The target, a GATA-type domain-containing protein from Pseudomonas: MNCYICGVEAEAAYPYDGGERVTCRDCGVYQITDAVLRELGPRQLSLVGMREDLHRQRQIDAKLVADINTETVIWA

The starting binder, a nanobody: QLQLVESGGGLVQAGGSLRLSCTASGSANFMGWFRQGPGKEREFVAVISYTGSYTYYVDSVKGRFTISRDNAKNTLYLQMNSLKSEDTAVYYCAAANFGYLNPDYWGKGTRVTVSS

In silico complex, binder last:
């Protein structure tokens, strides 16, 4: 499968608590909710914005998997 | 370039069942089905995410159609039950990495005819 953010082939993806967990070599490990996956019908994630937000989340709490949800998502 | 080949279309009586398959040459984040009835525009039918955690159906097929995928075989399925004459259409397999309502790849389609 390909990373939802950058389109590079993802190393892993699996179901995780109301969404999917993705491992991308370039975007890192992140979780994406089903609510955001639904919005990927007509929309796409911002490459730069999403990477910056995931990095910010990891700097705040490195123990938690960075999350893409309806409150944090950055659209292209 | 991802190639998609549908199969399983045919003639079936109303109330019957049919299972469509789509074999892909590689993987994609979203796989789905669209259909185009006689004299109509192509419409969305169903989508499934790579892991299967997210599925979505058009209202007219909810409870009757089931989408599934087998990533080991790069194969997408559509189980169609309780078929109605309005389900008569060419069914297209589609694949997308980002926007699943604007798929990047399309199959050539398989014809389903539901007779009364």
């Amino acid at each position: 499968m390909n990373c939802y953010i950058c389109g590079v082939e993802a190393e892993a993806a699996y179901p995780y608590d109301g969404g999917e967990r993705v491992t991308c070599r370039d975007c890192g490990v992140y979780q994406i909710t089903d609510a955001v996956l639904r919005e990927l019908g007509p929309r796409q994630l911002s490459l730069v914005g999403m990477r910056e937000d995931l990095h910010r989340q990891r700097q705040i709490d490195a123990k938690l998997v960075a999350d893409i949800n309806t409150e944090t998502v950055i659209w292209a | 370039q991802l190639q998609l080949v549908e199969s399983g279309g045919g003639l079936v009586q109303a109330g019957g069942s049919l299972r469509l398959s789509c074999t892909a040459s590689g993987s994609a984040n979203f796989m789905g089905w669209f259909r185009q009835g006689p004299g109509k525009e192509r419409e969305f039918v169903a989508v499934i995410s790579y892991t299967g955690s997210y599925t979505y159906y058009v209202d007219s097929v909810k409870g009757r159609f089931t989408i599934s995928r087998d990533n080991a075989k790069n194969t997408l399925y559509l189980q169609m039950n309780s078929l109605k004459s309005e389900d008569t259409a060419v069914y297209y397999c589609a694949a997308a990495n980002f926007g699943y309502l604007n798929p990047d790849y399309w199959g050539k389609g398989t014809r389903v005819t539901v007779s009364s």

The site runs from the target's N-terminal loop (M1 to G7), across strand residues A13, Y14, P15 and E20, to a helical stretch (D34 to G41) and the loop after it (P42 to Q44). Numbering is sequential along each chain, with no antibody scheme. Every structure and binding outcome here is computed, and none is measured.

The nanobody's CDR1 meets the N-terminal loop, its CDR2 surrounds target E20 and reaches the helix, and its CDR3 lies along the end of that helix. Each variant is compared with the parent sequence, meaning the best design so far.

## Y100F

Is binding to the target preserved in the Y100F variant? No, predicted binding is sharply reduced. Binder Y100 hydrogen-bonds to the backbone of target R38, rests against R38, L40 and G41, and pairs its own backbone with the last two. With phenylalanine, the complex cannot be modelled reliably. Only the hydroxyl is removed, which suggests that its bond helps anchor CDR3.

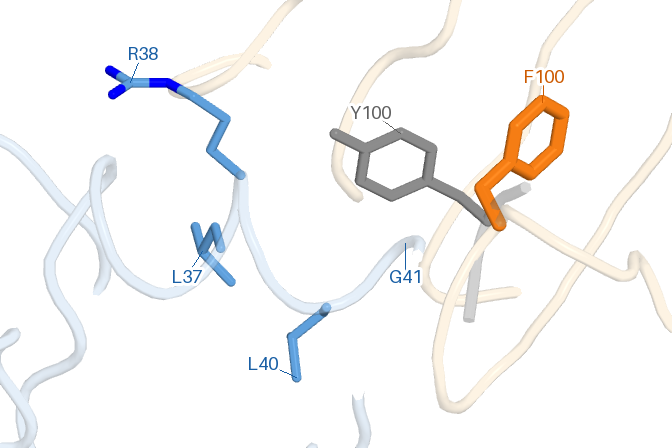
Y100F, with the old side chain in gray, the new one in orange, and target L37, R38, L40 and G41 in blue. Throughout, dashed lines are the polar contacts of just the one model drawn; the text goes by what most predictions agree on, which may be fewer bonds.

## L101M

Does L101M strengthen binding to the target? No, predicted binding stays about the same, and leucine is kept. Both residues touch target G41 and share a backbone hydrogen bond with it, so another long, nonpolar side chain seems to serve. Binder S27 loses its bond to the backbone of target M1 at no evident cost.

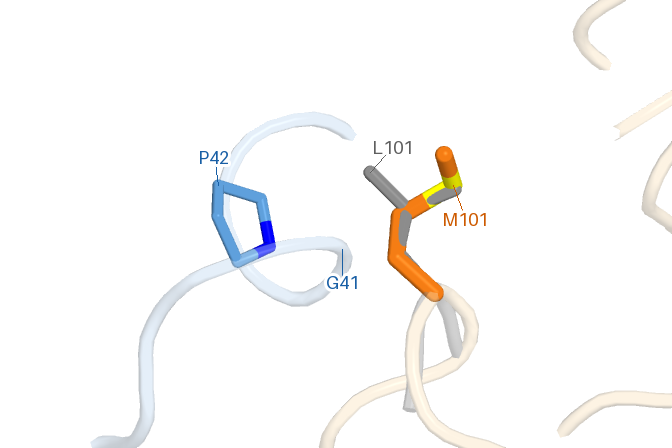
L101M beside target G41 and P42.

## F30I

So if I introduce F30I, does binding go down? Yes, it is predicted to drop steeply. Binder F30 contacts target Y4 and L40, bridging the N-terminal loop and the helix. The variant finds no dependable position on the target, perhaps because the shorter, branched isoleucine cannot span that gap.

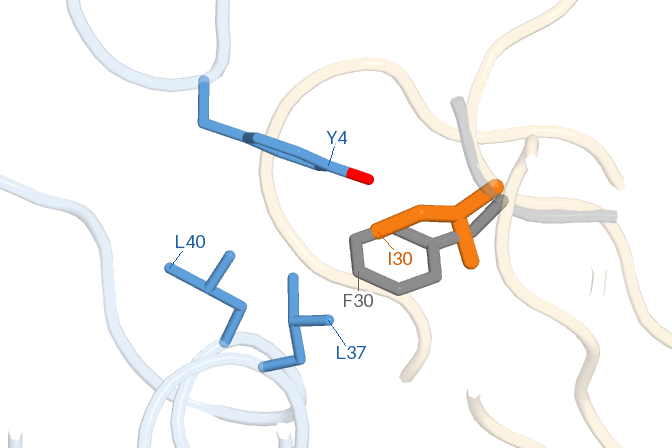
F30I laid onto the parent's pose, with target Y4, L37 and L40.

## N29Y

Is binding preserved with N29Y? No, modelled binding is much weaker. Binder N29 hydrogen-bonds to the backbone of target N2 and sits against N2 and Y4. With tyrosine, the binder's placement becomes uncertain. A position so close to the target's backbone probably has little room for a ring.

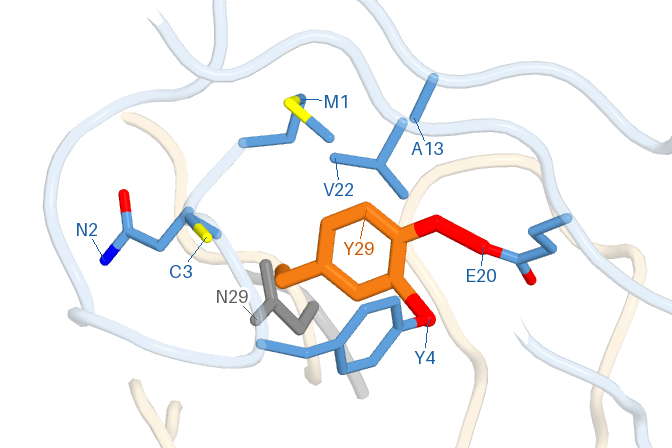
N29Y near target M1 to Y4, A13, E20 and V22.

## Y50W

Does Y50W strengthen binding? Yes, it strengthens predicted binding, and this variant becomes the parent sequence. Binder Y50 touches target M1 and A13, whereas tryptophan touches only M1, and the bond from binder S27 to M1 disappears. The contacts alone don't explain the gain, though the broad indole ring may cover the methionine better.

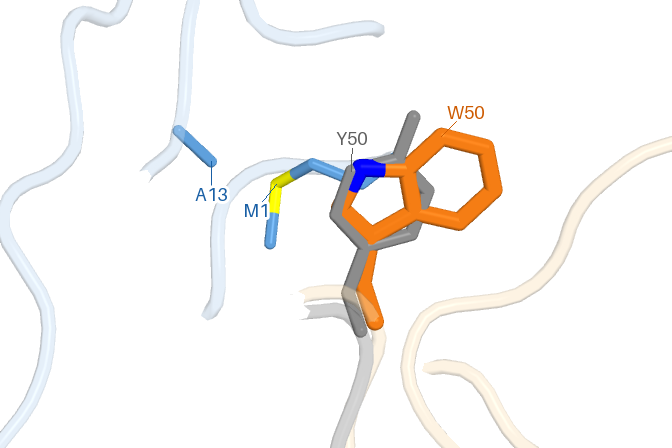
Y50W with target M1 and A13.

## T51Y

If I now introduce T51Y, does binding go down? Yes, computed binding falls a long way. Binder T51 nestles against target A13, Y14, P15 and E20, and hydrogen-bonds to E20. Tyrosine gains a bond to the backbone of A13 but gives up Y14 and E20, while binder S53 loses touch with target P15. The new bond seems a poor trade for a snug fit beside the carboxylate.

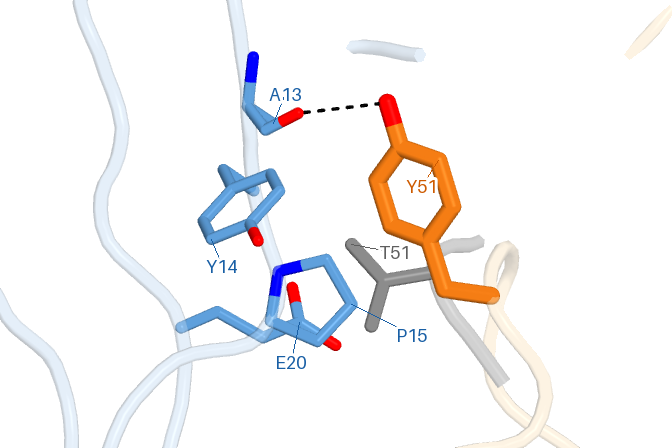
T51Y against target A13, Y14, P15 and E20.

## W50L

Is binding preserved in the W50L variant? No, it is predicted to be greatly reduced. Leucine contacts target M1 just as tryptophan does, so no lost partner accounts for the result. The extent of the contact may matter, since leucine offers less surface and no aromatic face for the methionine's sulfur.

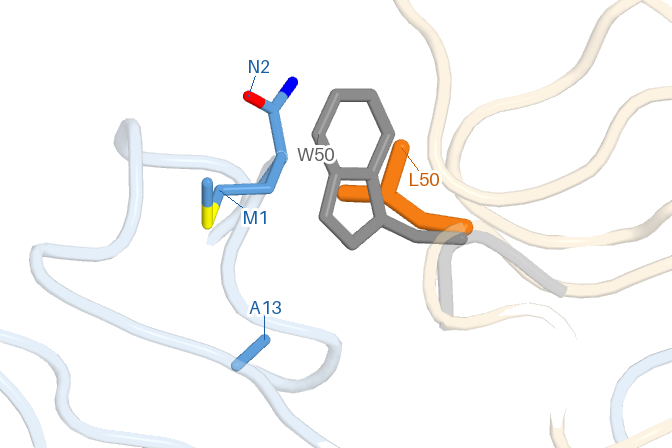
W50L with target M1, N2 and A13.

## Y54D

Does Y54D strengthen binding? No, predicted binding gets far weaker. Binder Y54 lies across D34, L37 and R38 on the target's helix, and the variant yields no trustworthy complex. One might expect aspartate to pair with R38, but it also removes the ring covering L37 and brings a negative charge near D34. Either could explain the loss.

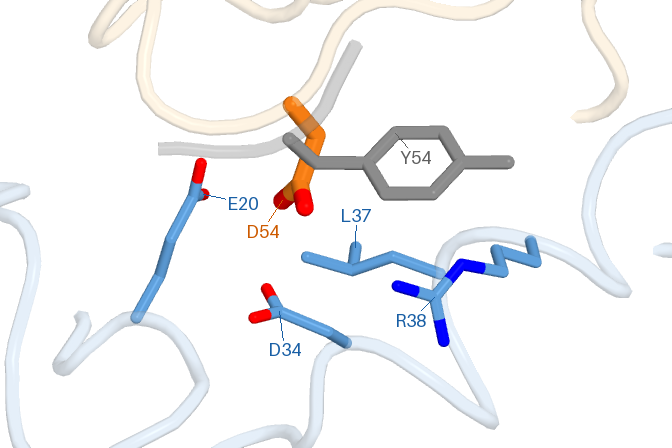
Y54D among target E20, D34, L37 and R38.

## L101V

So if I introduce L101V, does binding go down? Yes, it drops in the prediction. In the current parent sequence, L101 touches target P42 as well as G41, and valine keeps both contacts and the backbone bond. The differences appear in CDR2, where binder S53 gains a bond to target D34 but leaves P15, and binder T51 leaves target A13. The shorter side chain may subtly change how the nanobody sits.

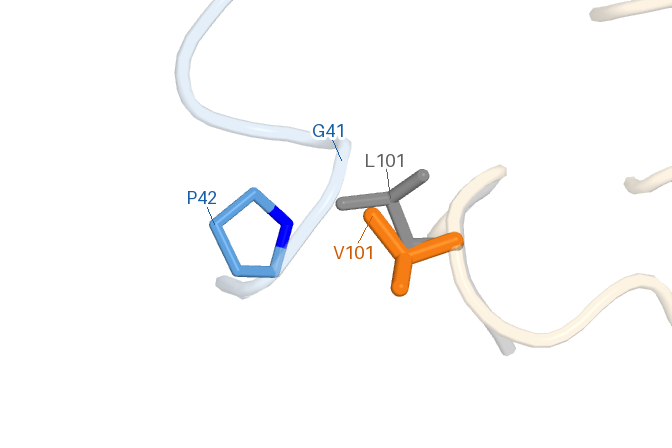
L101V next to target G41 and P42.

## L101S

Is binding preserved with L101S? No, predicted binding is reduced. Serine retains the backbone pairing with target G41 and even adds a hydrogen bond to that residue, but it loses leucine's contact with target P42. Nonpolar coverage appears to be worth more here than an extra bond that must compete with water.

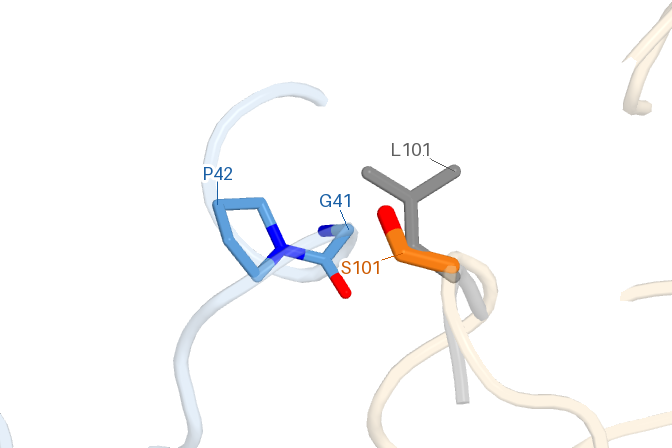
L101S with target G41 and P42.

## F30L

Does F30L strengthen binding? No, it is expected to weaken severely. Where binder F30 links target Y4 and L40, leucine leaves the complex without a convincing arrangement. Leucine and isoleucine fare alike, so hydrophobicity alone seems insufficient, and the reach or flatness of the ring probably matters.

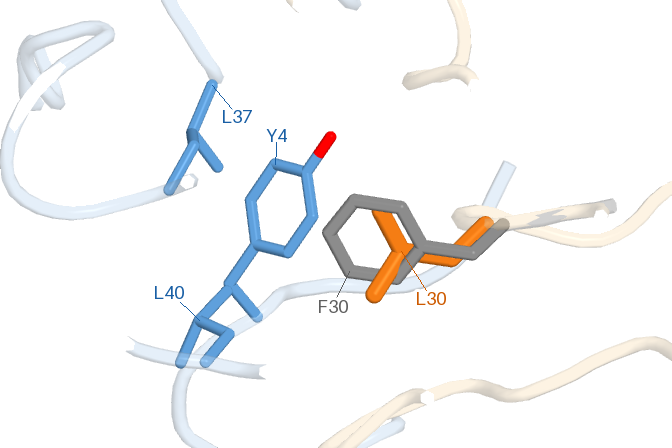
F30L facing target Y4, L37 and L40.

## Y54L

If I introduce Y54L, does binding go down? No, predicted binding holds about steady, and the parent sequence keeps tyrosine. Leucine gives up target D34 but still covers L37 and R38. Meanwhile, binder S53 trades its contact with target P15 for one with E20 and a hydrogen bond to D34. Set beside Y54D, this suggests that position 54 mainly needs nonpolar bulk, aromatic or otherwise.

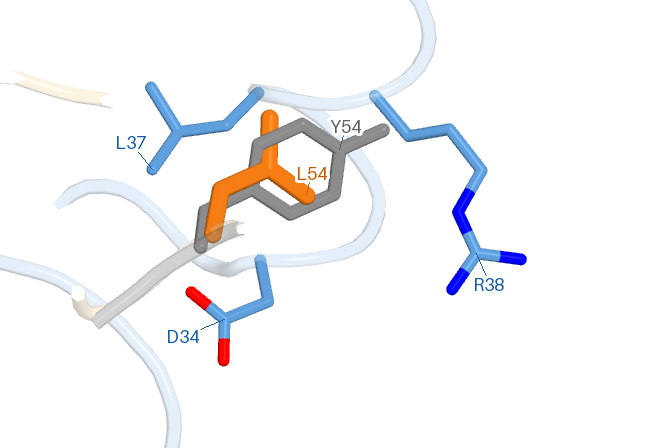
Y54L alongside target D34, L37 and R38.

## W50I

Is binding preserved in the W50I variant? No, modelled binding is reduced. Isoleucine still reaches target M1, but binder N97 loses contact with target N2. As with leucine, an aliphatic side chain seems a poor substitute for the indole, although the contacts don't show why isoleucine costs less.

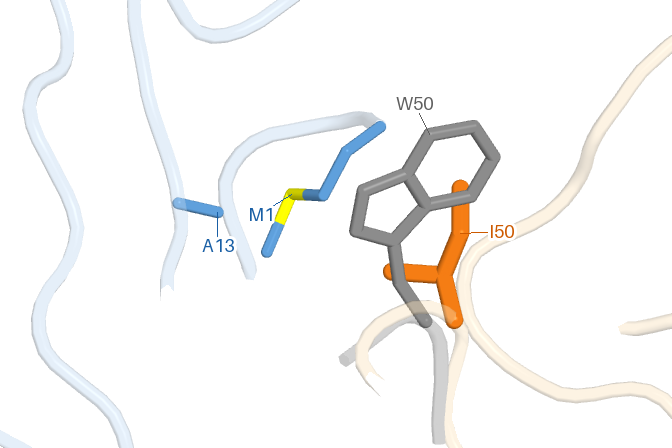
W50I near target M1 and A13.

## G99W

Does G99W strengthen binding? No, predicted binding gets much weaker. Binder G99 only grazes target L40, G41 and R43, which might look like space to fill. Yet with tryptophan, the binder cannot be placed with any certainty. The rigid ring may crowd the target or distort CDR3 next to Y100.

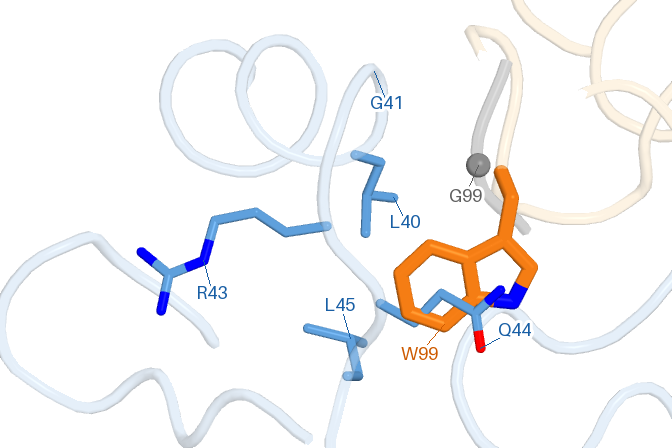
G99W laid onto the parent's pose, with target L40, G41, R43, Q44 and L45.

## T51H

So if I introduce T51H, does binding go down? Yes, the predicted drop is large. Histidine keeps threonine's contacts with target A13, Y14 and P15 and adds a bond to the backbone of A13, but it neither touches nor bonds to E20. Binder N97 also parts from target N2. Both ring substitutions at position 51 lose E20, which points to that interaction, though their bulk may also contribute.

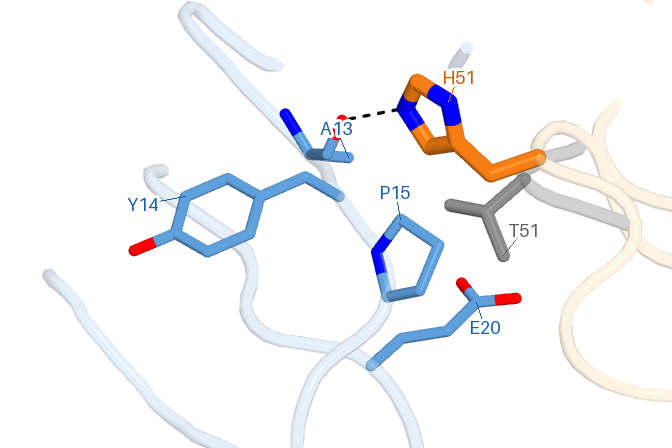
T51H beside target A13, Y14, P15 and E20.

## L101Q

Is binding preserved with L101Q? No, computed binding is reduced. Glutamine maintains the contact and backbone bond with target G41 but, like serine, loses P42. It is about as long as methionine, which the starting design tolerates, so polarity is a likelier problem than length.

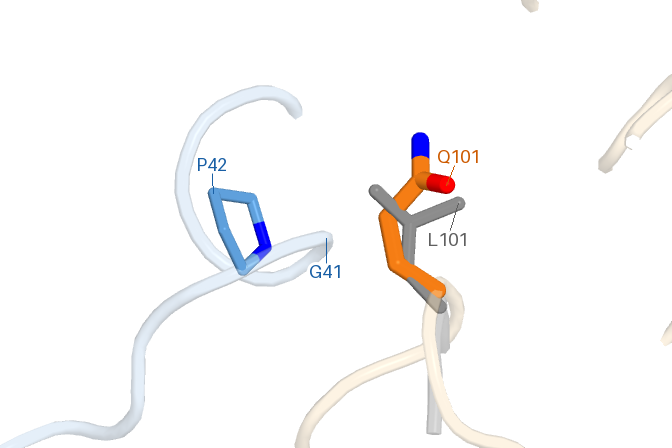
L101Q near target G41 and P42.

## N29T

Does N29T strengthen binding? Yes, predicted binding is stronger, and the mutation joins Y50W in the parent sequence. Threonine keeps the hydrogen bond to the backbone of target N2 and the contact with Y4. It no longer presses against N2, and binder F98 loses contact with target Y4, so added contacts don't explain the gain. The compact, less flexible threonine may hold the same bond at a lower cost.

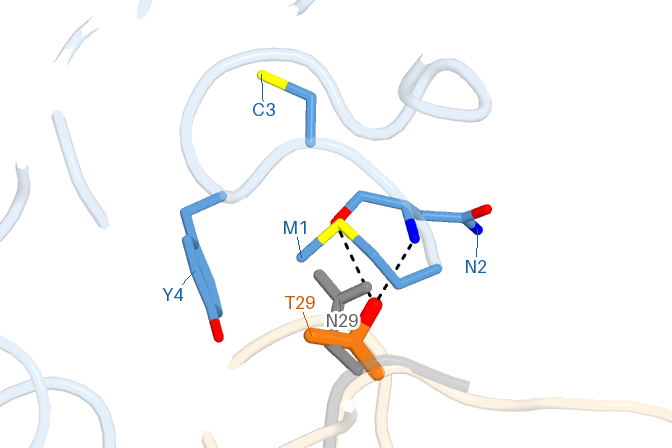
N29T along target M1, N2, C3 and Y4.

## G99R

If I introduce G99R, does binding go down? No, predicted binding goes up substantially, and the mutation is carried forward. Where glycine merely brushes the target, arginine lies against P42, R43 and Q44. No salt bridge appears, and target R43 is itself positive, so the benefit probably comes from packing. A long, flexible side chain may follow this loop in a way that tryptophan cannot.

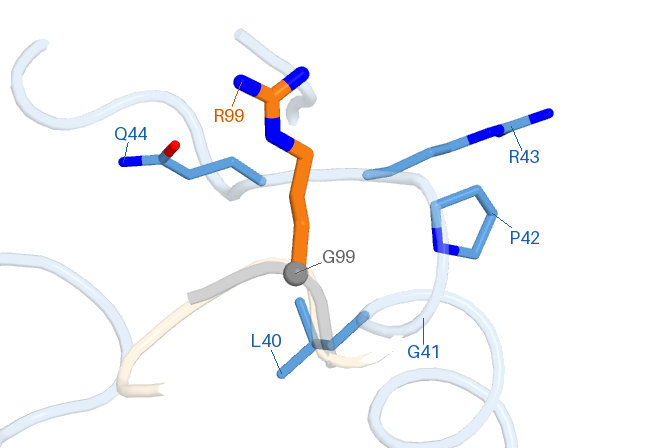
G99R with target L40, G41, P42, R43 and Q44.

## What the target wants

The best design overall combines N29T, Y50W and G99R: QLQLVESGGGLVQAGGSLRLSCTASGSATFMGWFRQGPGKEREFVAVISWTGSYTYYVDSVKGRFTISRDNAKNTLYLQMNSLKSEDTAVYYCAAANFRYLNPDYWGKGTRVTVSS

Its interface is modelled with confidence, and it is predicted to bind far better than the starting nanobody.

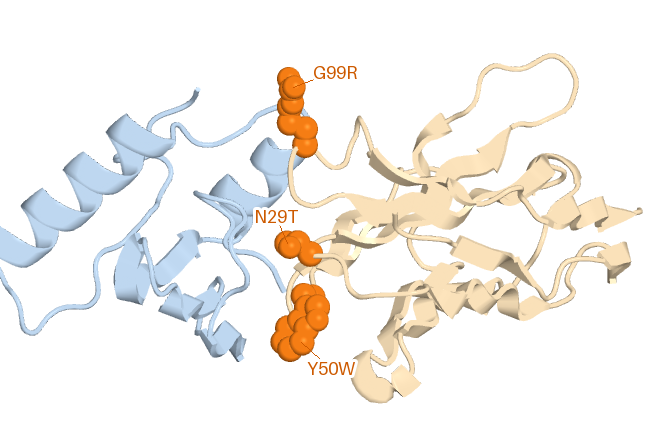
The whole final complex, with the target in pale blue, the binder in pale orange, and the side chains of N29T, Y50W and G99R as orange spheres.

At the target's N-terminal loop, the predictions favor a small hydrogen-bonding residue and aromatic rings. Binder T29 bonds to the backbone of target N2, binder F30 bridges target Y4 and L40, and binder W50 covers target M1. At the strands, they favor the small, hydroxyl-bearing T51, which joins binder S49 and S53 in bonding to target E20, although neither serine is tested by mutation.

Along the helix and the following loop, the predictions favor tyrosine or leucine at binder position 54, arginine at 99, and tyrosine with its hydroxyl at 100. Position 101 suits a long, nonpolar side chain, with the backbone of 100 and 101 paired to the target at L40 and G41. Binder Y56 also bonds to target R38 in the final model, but its contribution is untested.

The changes to avoid in the binder are rings at 29 and 51, tryptophan at 99, aliphatic replacements at 30 and 50, aspartate at 54, loss of the hydroxyl at 100, and short or polar residues at 101. In these predictions, an added hydrogen bond is no guarantee of improvement, and the favored designs keep their bonds to target N2, E20, R38 and G41 while fitting the surface around them.